The target is a bacterial YdhG-like domain-containing protein, or possibly one domain of it. Its binding site spans several strands and the neighbouring loops, where aromatic side chains lie among polar and charged ones.

Target sequence: MNVREQIKEYIATQAEPKRSDMHELHRIILELMPATKLWFLDGKDETGRTVSNPNIGYGSQTLKYAGGKTREFYQIGISANTSGISVYIFGIEDKKYLAETYKKELGKASVTGYCIKFKALKDINVDVLQAAMRDGITQTSI

Starting minibinder, 79 residues: QADADGFTADEYDDLGYGVFEFLIAHPLSEMPADFPGSDADFEEFAALLRRWRARDPEAPRELLRFLRRHPSVRLYFLQ

Structure prediction before any mutation:
Amino acid sequence: MNVREQIKEYIATQAEPKRSDMHELHRIILELMPATKLWFLDGKDETGRTVSNPNIGYGSQTLKYAGGKTREFYQIGISANTSGISVYIFGIEDKKYLAETYKKELGKASVTGYCIKFKALKDINVDVLQAAMRDGITQTSI
Amino acid sequence: QADADGFTADEYDDLGYGVFEFLIAHPLSEMPADFPGSDADFEEFAALLRRWRARDPEAPRELLRFLRRHPSVRLYFLQ
Repeated sequence: MNVREQIKEYIATQAEPKRSDMHELHRIILELMPATKLWFLDGKDETGRTVSNPNIGYGSQTLKYAGGKTREFYQIGISANTSGISVYIFGIEDKKYLAETYKKELGKASVTGYCIKFKALKDINVDVLQAAMRDGITQTSI
Repeated sequence: QADADGFTADEYDDLGYGVFEFLIAHPLSEMPADFPGSDADFEEFAALLRRWRARDPEAPRELLRFLRRHPSVRLYFLQ
């Protein structure tokens, strides 16, 4: 099953309102990142056991590790979880940046160093979420 | 409200999200270049995450204890 089919299946299995909200997020992100690399991380370990929630990824950046090692990873991610939806804006060096810049304007969301979490899109200001995603894409695109 | 170490249910819930968010991006065999601790700190952190992934029932509390001892890692990991 290719990545596009995995994404469609993952979204289709969600209950409302998460299903509609994930569809809308997917549409919004593809507008922000036309012709971008798509990822589907199924959350399974090497034995096939589910050990984390699946997530959809968009774009590509280089993550750096000790000893000069690197890995490719996505710039923007989304995941459905028990309490709502997580949007990952990954790779911003200052872990306080998202909260300090966007938290007051986002609505009913929690903001970590790289994650914006909310129950439903209706609870947040989607324009501010788009601005945060665009900002993160800019900071991680070289 | 709080367990014997003073950890609340909300702290355990936040921990669960933080573990998932970290493991999406990072293998446990490699220390991120921006990890705010020593090699030994990362080895302890990674071992706790391996125990979490293996569903060790003590791993959540031990991980919260670790983060209490390492506030820079806590900030890095949870915020």

All structures and outcomes here are predictions from a structural model, plausible but untested by experiment.

In the starting design, the binder's first helix set Ile24 and Ala25 against an aromatic patch formed by target Phe73, Tyr74, Tyr88 and Phe90. The following binder loop ran along the target strand from Lys64 to Ala66. Each variant was made from, and compared with, the current lead, meaning the best design up to that point.

The first variant combined Y17N, F22A and I24V in the first helix with P27E in the loop. Binder Tyr17 had touched target Lys117, Ile24 the aromatic patch, and Pro27 target Tyr65 and Arg71, while Phe22 had no regular partner. Predicted binding was greatly reduced. No reliable pose emerged, perhaps because several packing surfaces were altered at once.

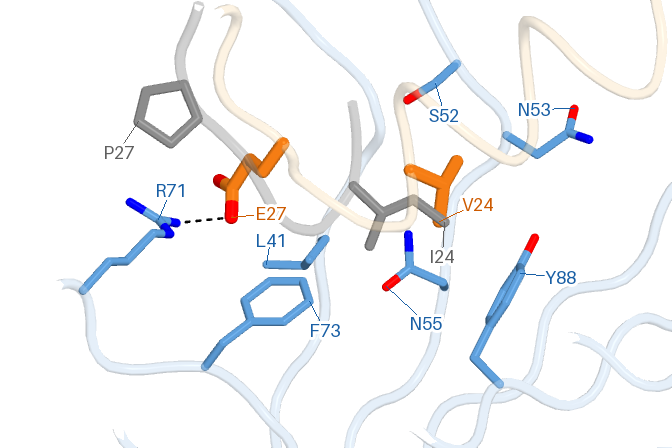
I24V and P27E near target Arg71, Phe73 and Tyr88, with old side chains in gray, new ones in orange and target residues in blue. Only one of the repeated predictions is pictured each time, with dashes for its possible hydrogen bonds; a bond that most other predictions lack is treated as absent in the text.

F20Y and A25G both altered the first helix. Binder Phe20 had rested on target Ser52, and Ala25 had met target Phe73 and Phe90 while its backbone hydrogen-bonded to target Arg71. Computed binding went down sharply, and the binder could not be placed with confidence. Glycine removes a methyl group and loosens helices, which may have contributed.

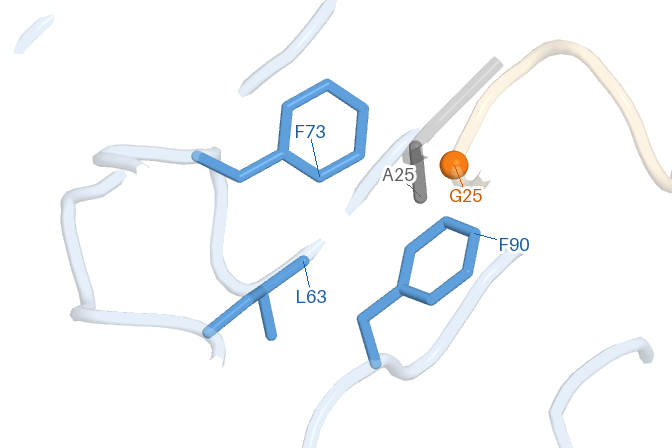
A25G beside target Leu63, Phe73 and Phe90.

Next came Y17H, F22Y, A25S and A33G. Besides revisiting helix positions near target Lys117 and the aromatic patch, this replaced binder Ala33, which paired backbone to backbone with target Lys64. The variant underperformed badly in silico. With no dependable pose, the contacts could not explain why.

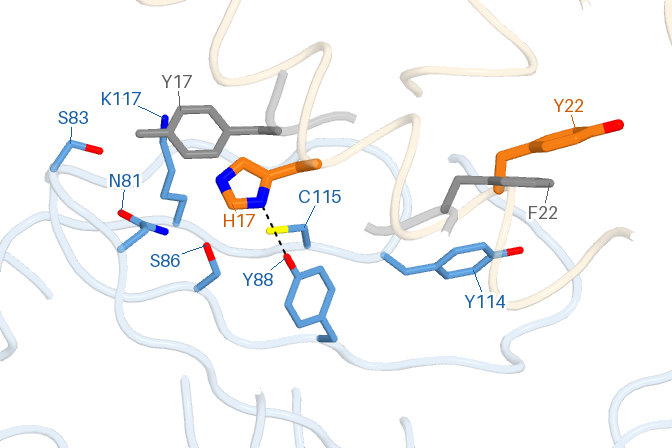
Y17H and F22Y with target Asn81, Ser83, Tyr114 and Lys117.

Y17D alone replaced the binder ring that lay against target Lys117. Predicted affinity was lower, and the pose was uncertain. An acid near a lysine looks attractive, but aspartate is short and a poor helix former, and it probably could not replace the ring's packing.

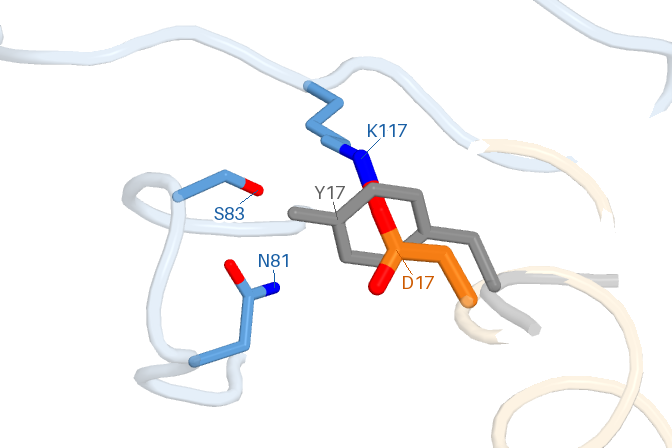
Y17D near target Asn81, Ser83 and Lys117.

F20Q and H26Y were tried with L78T and Q79T in the binder's tail. Phe20 had touched target Ser52, and loop residue His26 had hydrogen-bonded to target Tyr65. Leu78 lacked a steady partner, and Gln79 only grazed target Lys95 and Gly113. The modelled interface deteriorated, leaving no trustworthy pose from which to read a cause.

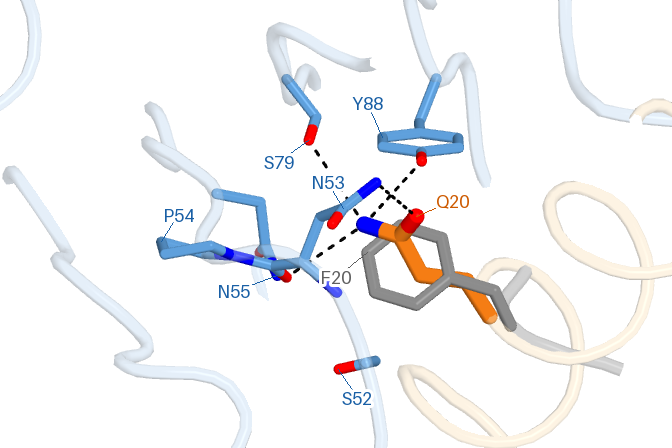
F20Q among target Ser52, Asn53, Asn55 and Tyr88.

F20E put an acid in place of the first-helix ring that rested on target Ser52. Predicted affinity was much higher, and this variant became the current lead. Binder Glu20 formed a hydrogen bond with target Tyr88 and a salt bridge with target Lys117. This polar part of the site apparently suited a carboxylate better than a hydrophobic ring.

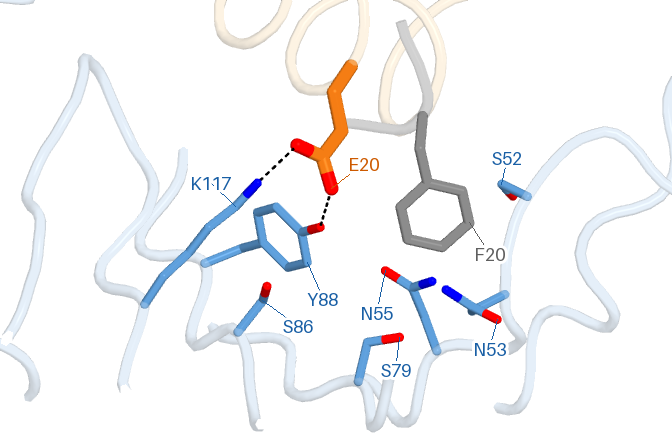
F20E among target Ser52, Tyr88 and Lys117.

With Glu20 in place, P27E and A33I changed the binder loop, where Pro27 had contacted target Tyr65 and Arg71, and Ala33 target Lys64 and Tyr65. Computed binding fell steeply. Ile33 kept the backbone pairing, but Glu27 merely brushed target Arg71, and binder Arg53 lost a salt bridge to target Glu46. Losing proline's packing and rigidity is a plausible cause, though neither change was tested alone.

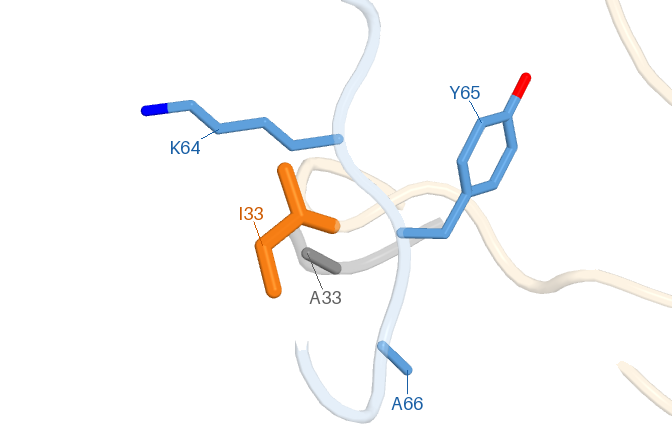
A33I along target Lys64, Tyr65 and Ala66.

P32V and F77R replaced a loop proline lying on target Tyr65 and a fourth-helix residue whose backbone hydrogen-bonded to target Lys95. Predicted binding was strongly reduced, with no convincing pose. The loop may have lost its shape, and an arginine near that lysine could have added repulsion.

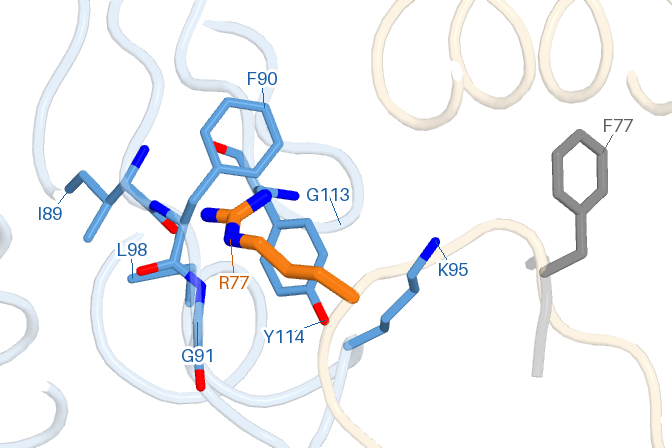
F77R laid onto the earlier design's pose, near target Phe90, Lys95 and Tyr114.

E21V was paired with M31I. In the first helix, Glu21 had hydrogen-bonded to target Thr112 and the backbone of target Tyr114, while loop residue Met31 had packed and paired backbones with target Ala66. The pair underperformed in silico. Val21 reached target Tyr88 and Phe90, but the pose shifted, binder Glu20 lost its salt bridge, and Ile31 kept only the backbone bond. These side chains branch close to the backbone and may have fitted awkwardly.

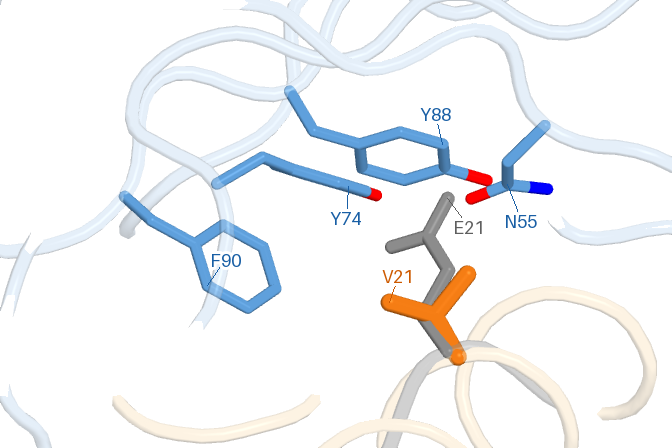
E21V near target Tyr88 and Phe90, with the old binder laid onto the new pose.

P32W and Q79N exchanged the loop proline on target Tyr65 and the terminal glutamine, which in the current lead lay against target Lys96. Predicted affinity was far lower. The binder's placement was unresolved, so a poor fit of the bulky tryptophan is only a possibility.

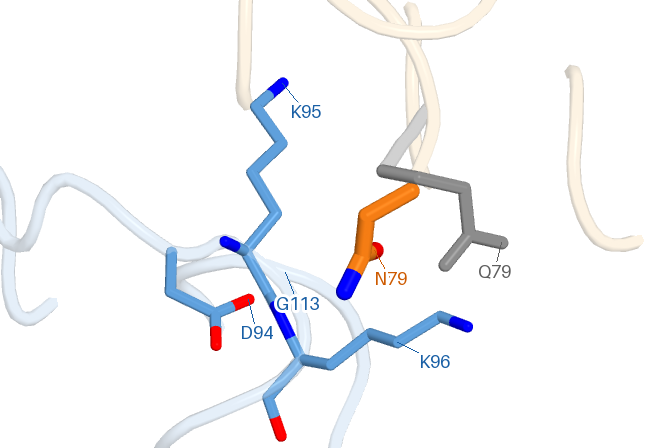
Q79N laid onto the earlier design's pose, beside target Lys95 and Lys96.

E21A and F77L removed the first-helix acid bonded to target Thr112 and Tyr114, and the fourth-helix phenylalanine whose backbone bonded to target Lys95. Predicted binding improved, and both changes were carried forward. Ala21 nestled against target Tyr88, Phe90 and Tyr114, and the backbone of Leu77 bonded to target Tyr114. A small nonpolar residue probably suited those rings, although the credit cannot be divided. Binder Glu20 also traded its bonds to target Tyr88 and Lys117 for hydrogen bonds to target Asn53, suggesting that its salt bridge was dispensable.

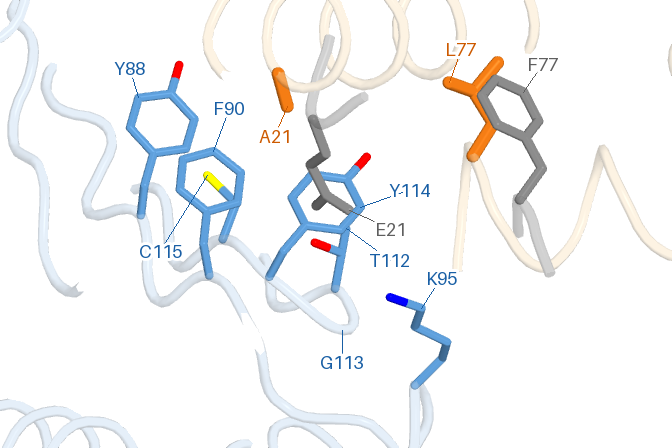
E21A and F77L with target Tyr88, Phe90, Lys95 and Tyr114.

D39R reversed a charge in the binder's second helix, at a position with no lasting target contact. Predicted binding was essentially unchanged, and the change was not kept. Arg39 only skimmed target Ala66, presumably too peripheral a contact to matter.

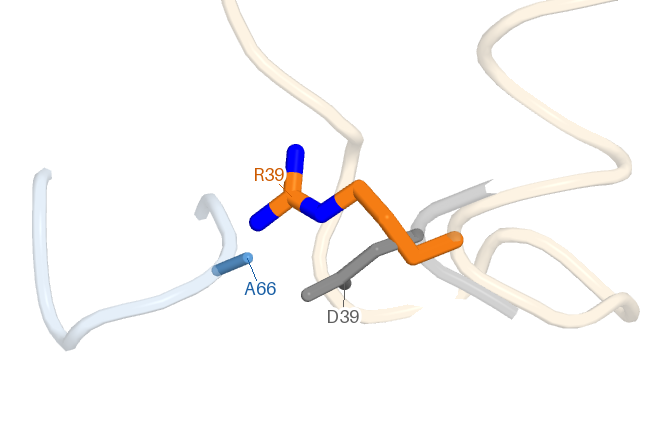
D39R near target Ala66.

Another variant combined E20Y, A25Q, R55S and L77W. Binder Glu20 had bonded to target Asn53, Ala25 had sat on the aromatic patch, loop residue Arg55 had bonded to the backbone of target Thr50, and Leu77's backbone to target Tyr114. The modelled interface deteriorated markedly. Trp77 kept its bond, but Tyr20 and Gln25 offered only packing, and Ser55 disengaged. The lost hydrogen bonds, including Ala25's to target Arg71, likely outweighed any added surface.

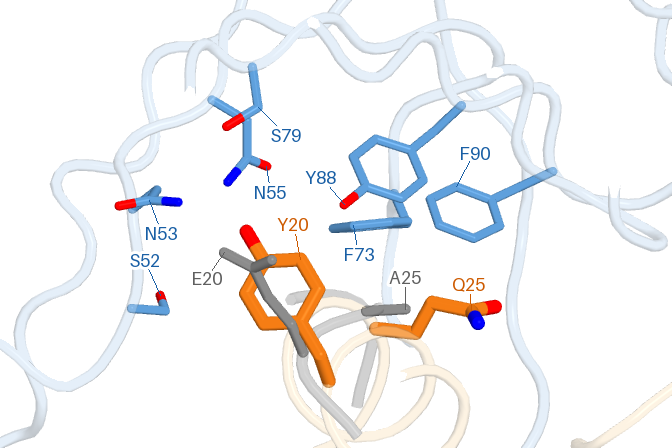
E20Y and A25Q with target Ser52, Asn53, Phe73, Tyr88 and Phe90.

E30H and A33I in the loop accompanied R53Y and A54Q in the second helix. Binder Glu30 and Arg53 had formed salt bridges with target Lys69 and Asp45, respectively. Ala33 had paired with target Lys64, and Ala54 had grazed target Arg49. Computed binding dropped a long way. The new residues stayed near the target, but the salt bridges and position 33's backbone bond disappeared, and any of these losses could have mattered.

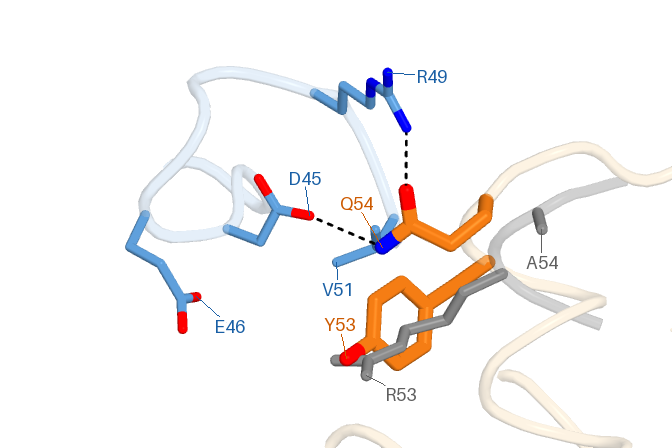
R53Y and A54Q near target Asp45, Arg49 and Val51.

E20R and I24L altered the first helix, where Glu20 bonded to target Asn53 and Ile24 fitted among target Ser52, Asn55, Phe73, Tyr88 and Phe90. This variant heavily underperformed the current lead in silico. Arg20 touched target Val51 and Ser52 without hydrogen bonding, and Leu24 met only target Gly43 and Ser52. Its departure from the aromatic patch suggests that shape mattered as well as hydrophobicity, though the charge reversal could also have been responsible.

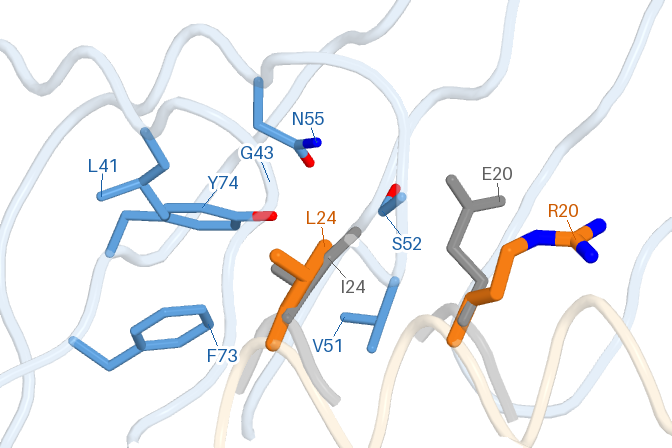
I24L and E20R with target Gly43, Val51, Ser52 and Phe73.

P32V was then tested by itself, replacing the loop proline on target Tyr65. Predicted affinity was lower. Val32 still touched that ring, but binder Arg55 and Leu77 lost their hydrogen bonds to the target. Proline's restricted backbone may therefore have helped seat the whole binder.

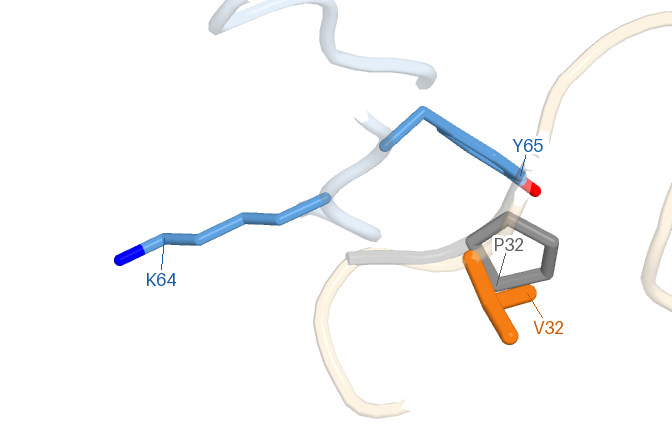
P32V beside target Lys64 and Tyr65.

Y76R and L78F changed the fourth helix and tail. Binder Tyr76 had leaned on target Lys95, while Leu78 lightly touched target Thr112 and Tyr114. Computed binding went down. Both new side chains made only glancing contact, and although binder Gln79 gained a backbone bond to target Lys96, binder His26 and Arg55 lost contacts. A positive charge was probably a poor substitute for packing beside a lysine.

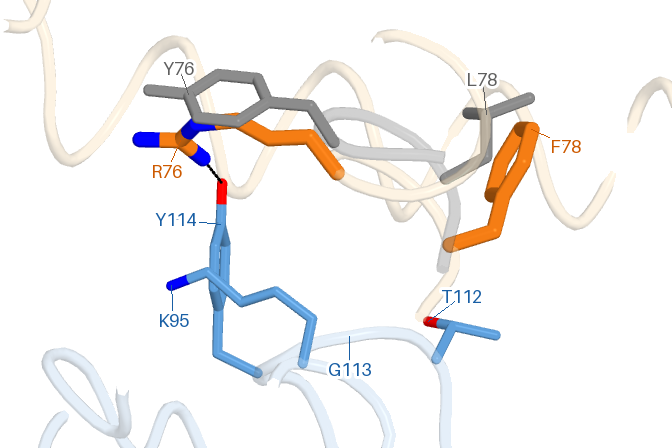
Y76R and L78F near target Lys95, Thr112, Gly113 and Tyr114.

L23F, E30R, R55K and Y76L were spread across the binder. First-helix Leu23 had touched target Val51, Glu30 had formed a salt bridge with target Lys69, Arg55 had bonded to target Thr50, and Tyr76 had rested on target Lys95. The variant outperformed the current lead in silico and replaced it. Phe23 stayed on target Val51, Arg30 lay along target Tyr65 and Lys69, Lys55 had no steady partner, and Leu76 touched target Lys95 and Tyr114. Binder Phe22 and His26 also engaged target Tyr114, so a closer fit around that ring may have offset the lost polar bonds. No single change can take the credit.

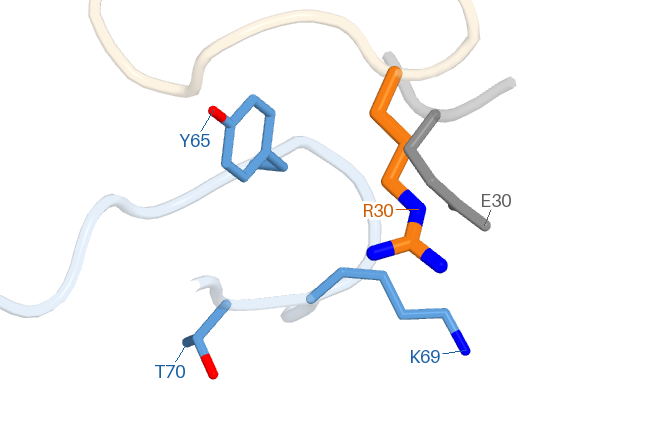
E30R beside target Tyr65, Lys69 and Thr70.

L75Y enlarged a fourth-helix residue that touched target Lys96 and paired backbones with target Gly113. Predicted affinity stayed about level, so leucine was retained. Tyr75 preserved those contacts and also reached target Lys95, apparently to little benefit.

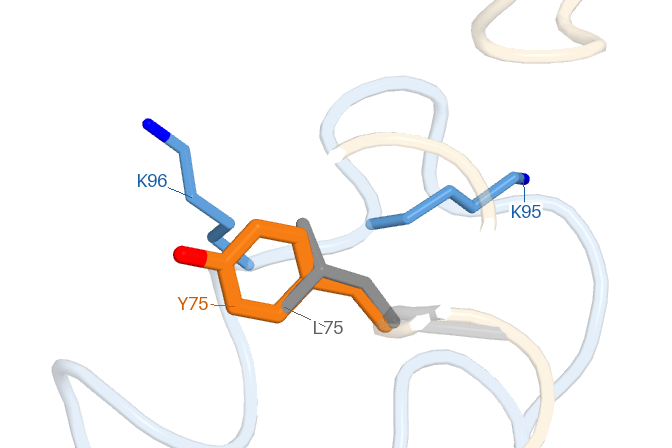
L75Y against target Lys95 and Lys96.

The best design overall carried F20E, E21A, L23F, E30R, R55K, Y76L and F77L. Its interface was modelled with confidence, and its predicted binding was far better than that of the start.

Final sequence: QADADGFTADEYDDLGYGVEAFFIAHPLSRMPADFPGSDADFEEFAALLRRWRAKDPEAPRELLRFLRRHPSVRLLLLQ

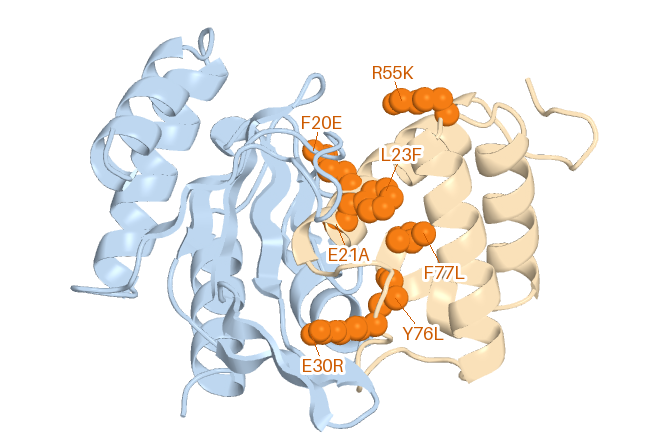
The whole final complex, with the target in pale blue, the binder in pale orange and side chains that differ from the start as orange spheres.

Against this target, the predictions favor a binder whose first helix matches both the polar and the aromatic parts of the site. The clearest preference is for glutamate at binder position 20, within hydrogen-bonding reach of target Asn53, Tyr88 or Lys117. Nearby, they favor tyrosine over aspartate at 17, and the best design set alanines at 21 and 25 and isoleucine at 24 against the aromatic patch.

In the binder loop, the predictions favor prolines at 27 and 32 on target Tyr65, with the backbones of positions 31 and 33 paired to the target strand. At the edges, they favor binder Arg53 near target Asp45, and leucines at 76 and 77 near target Lys95 and Tyr114. Binder positions 39 and 75 tolerated the changes tried, and a salt bridge from position 30 was not required.

The predictions argue against aromatic or positive side chains at binder position 20, replacing Ile24, Ala25 or the loop prolines, and placing arginine near target Lys95. Of these preferences, only those at positions 17, 20 and 32 rest on single changes, so the others are more tentative.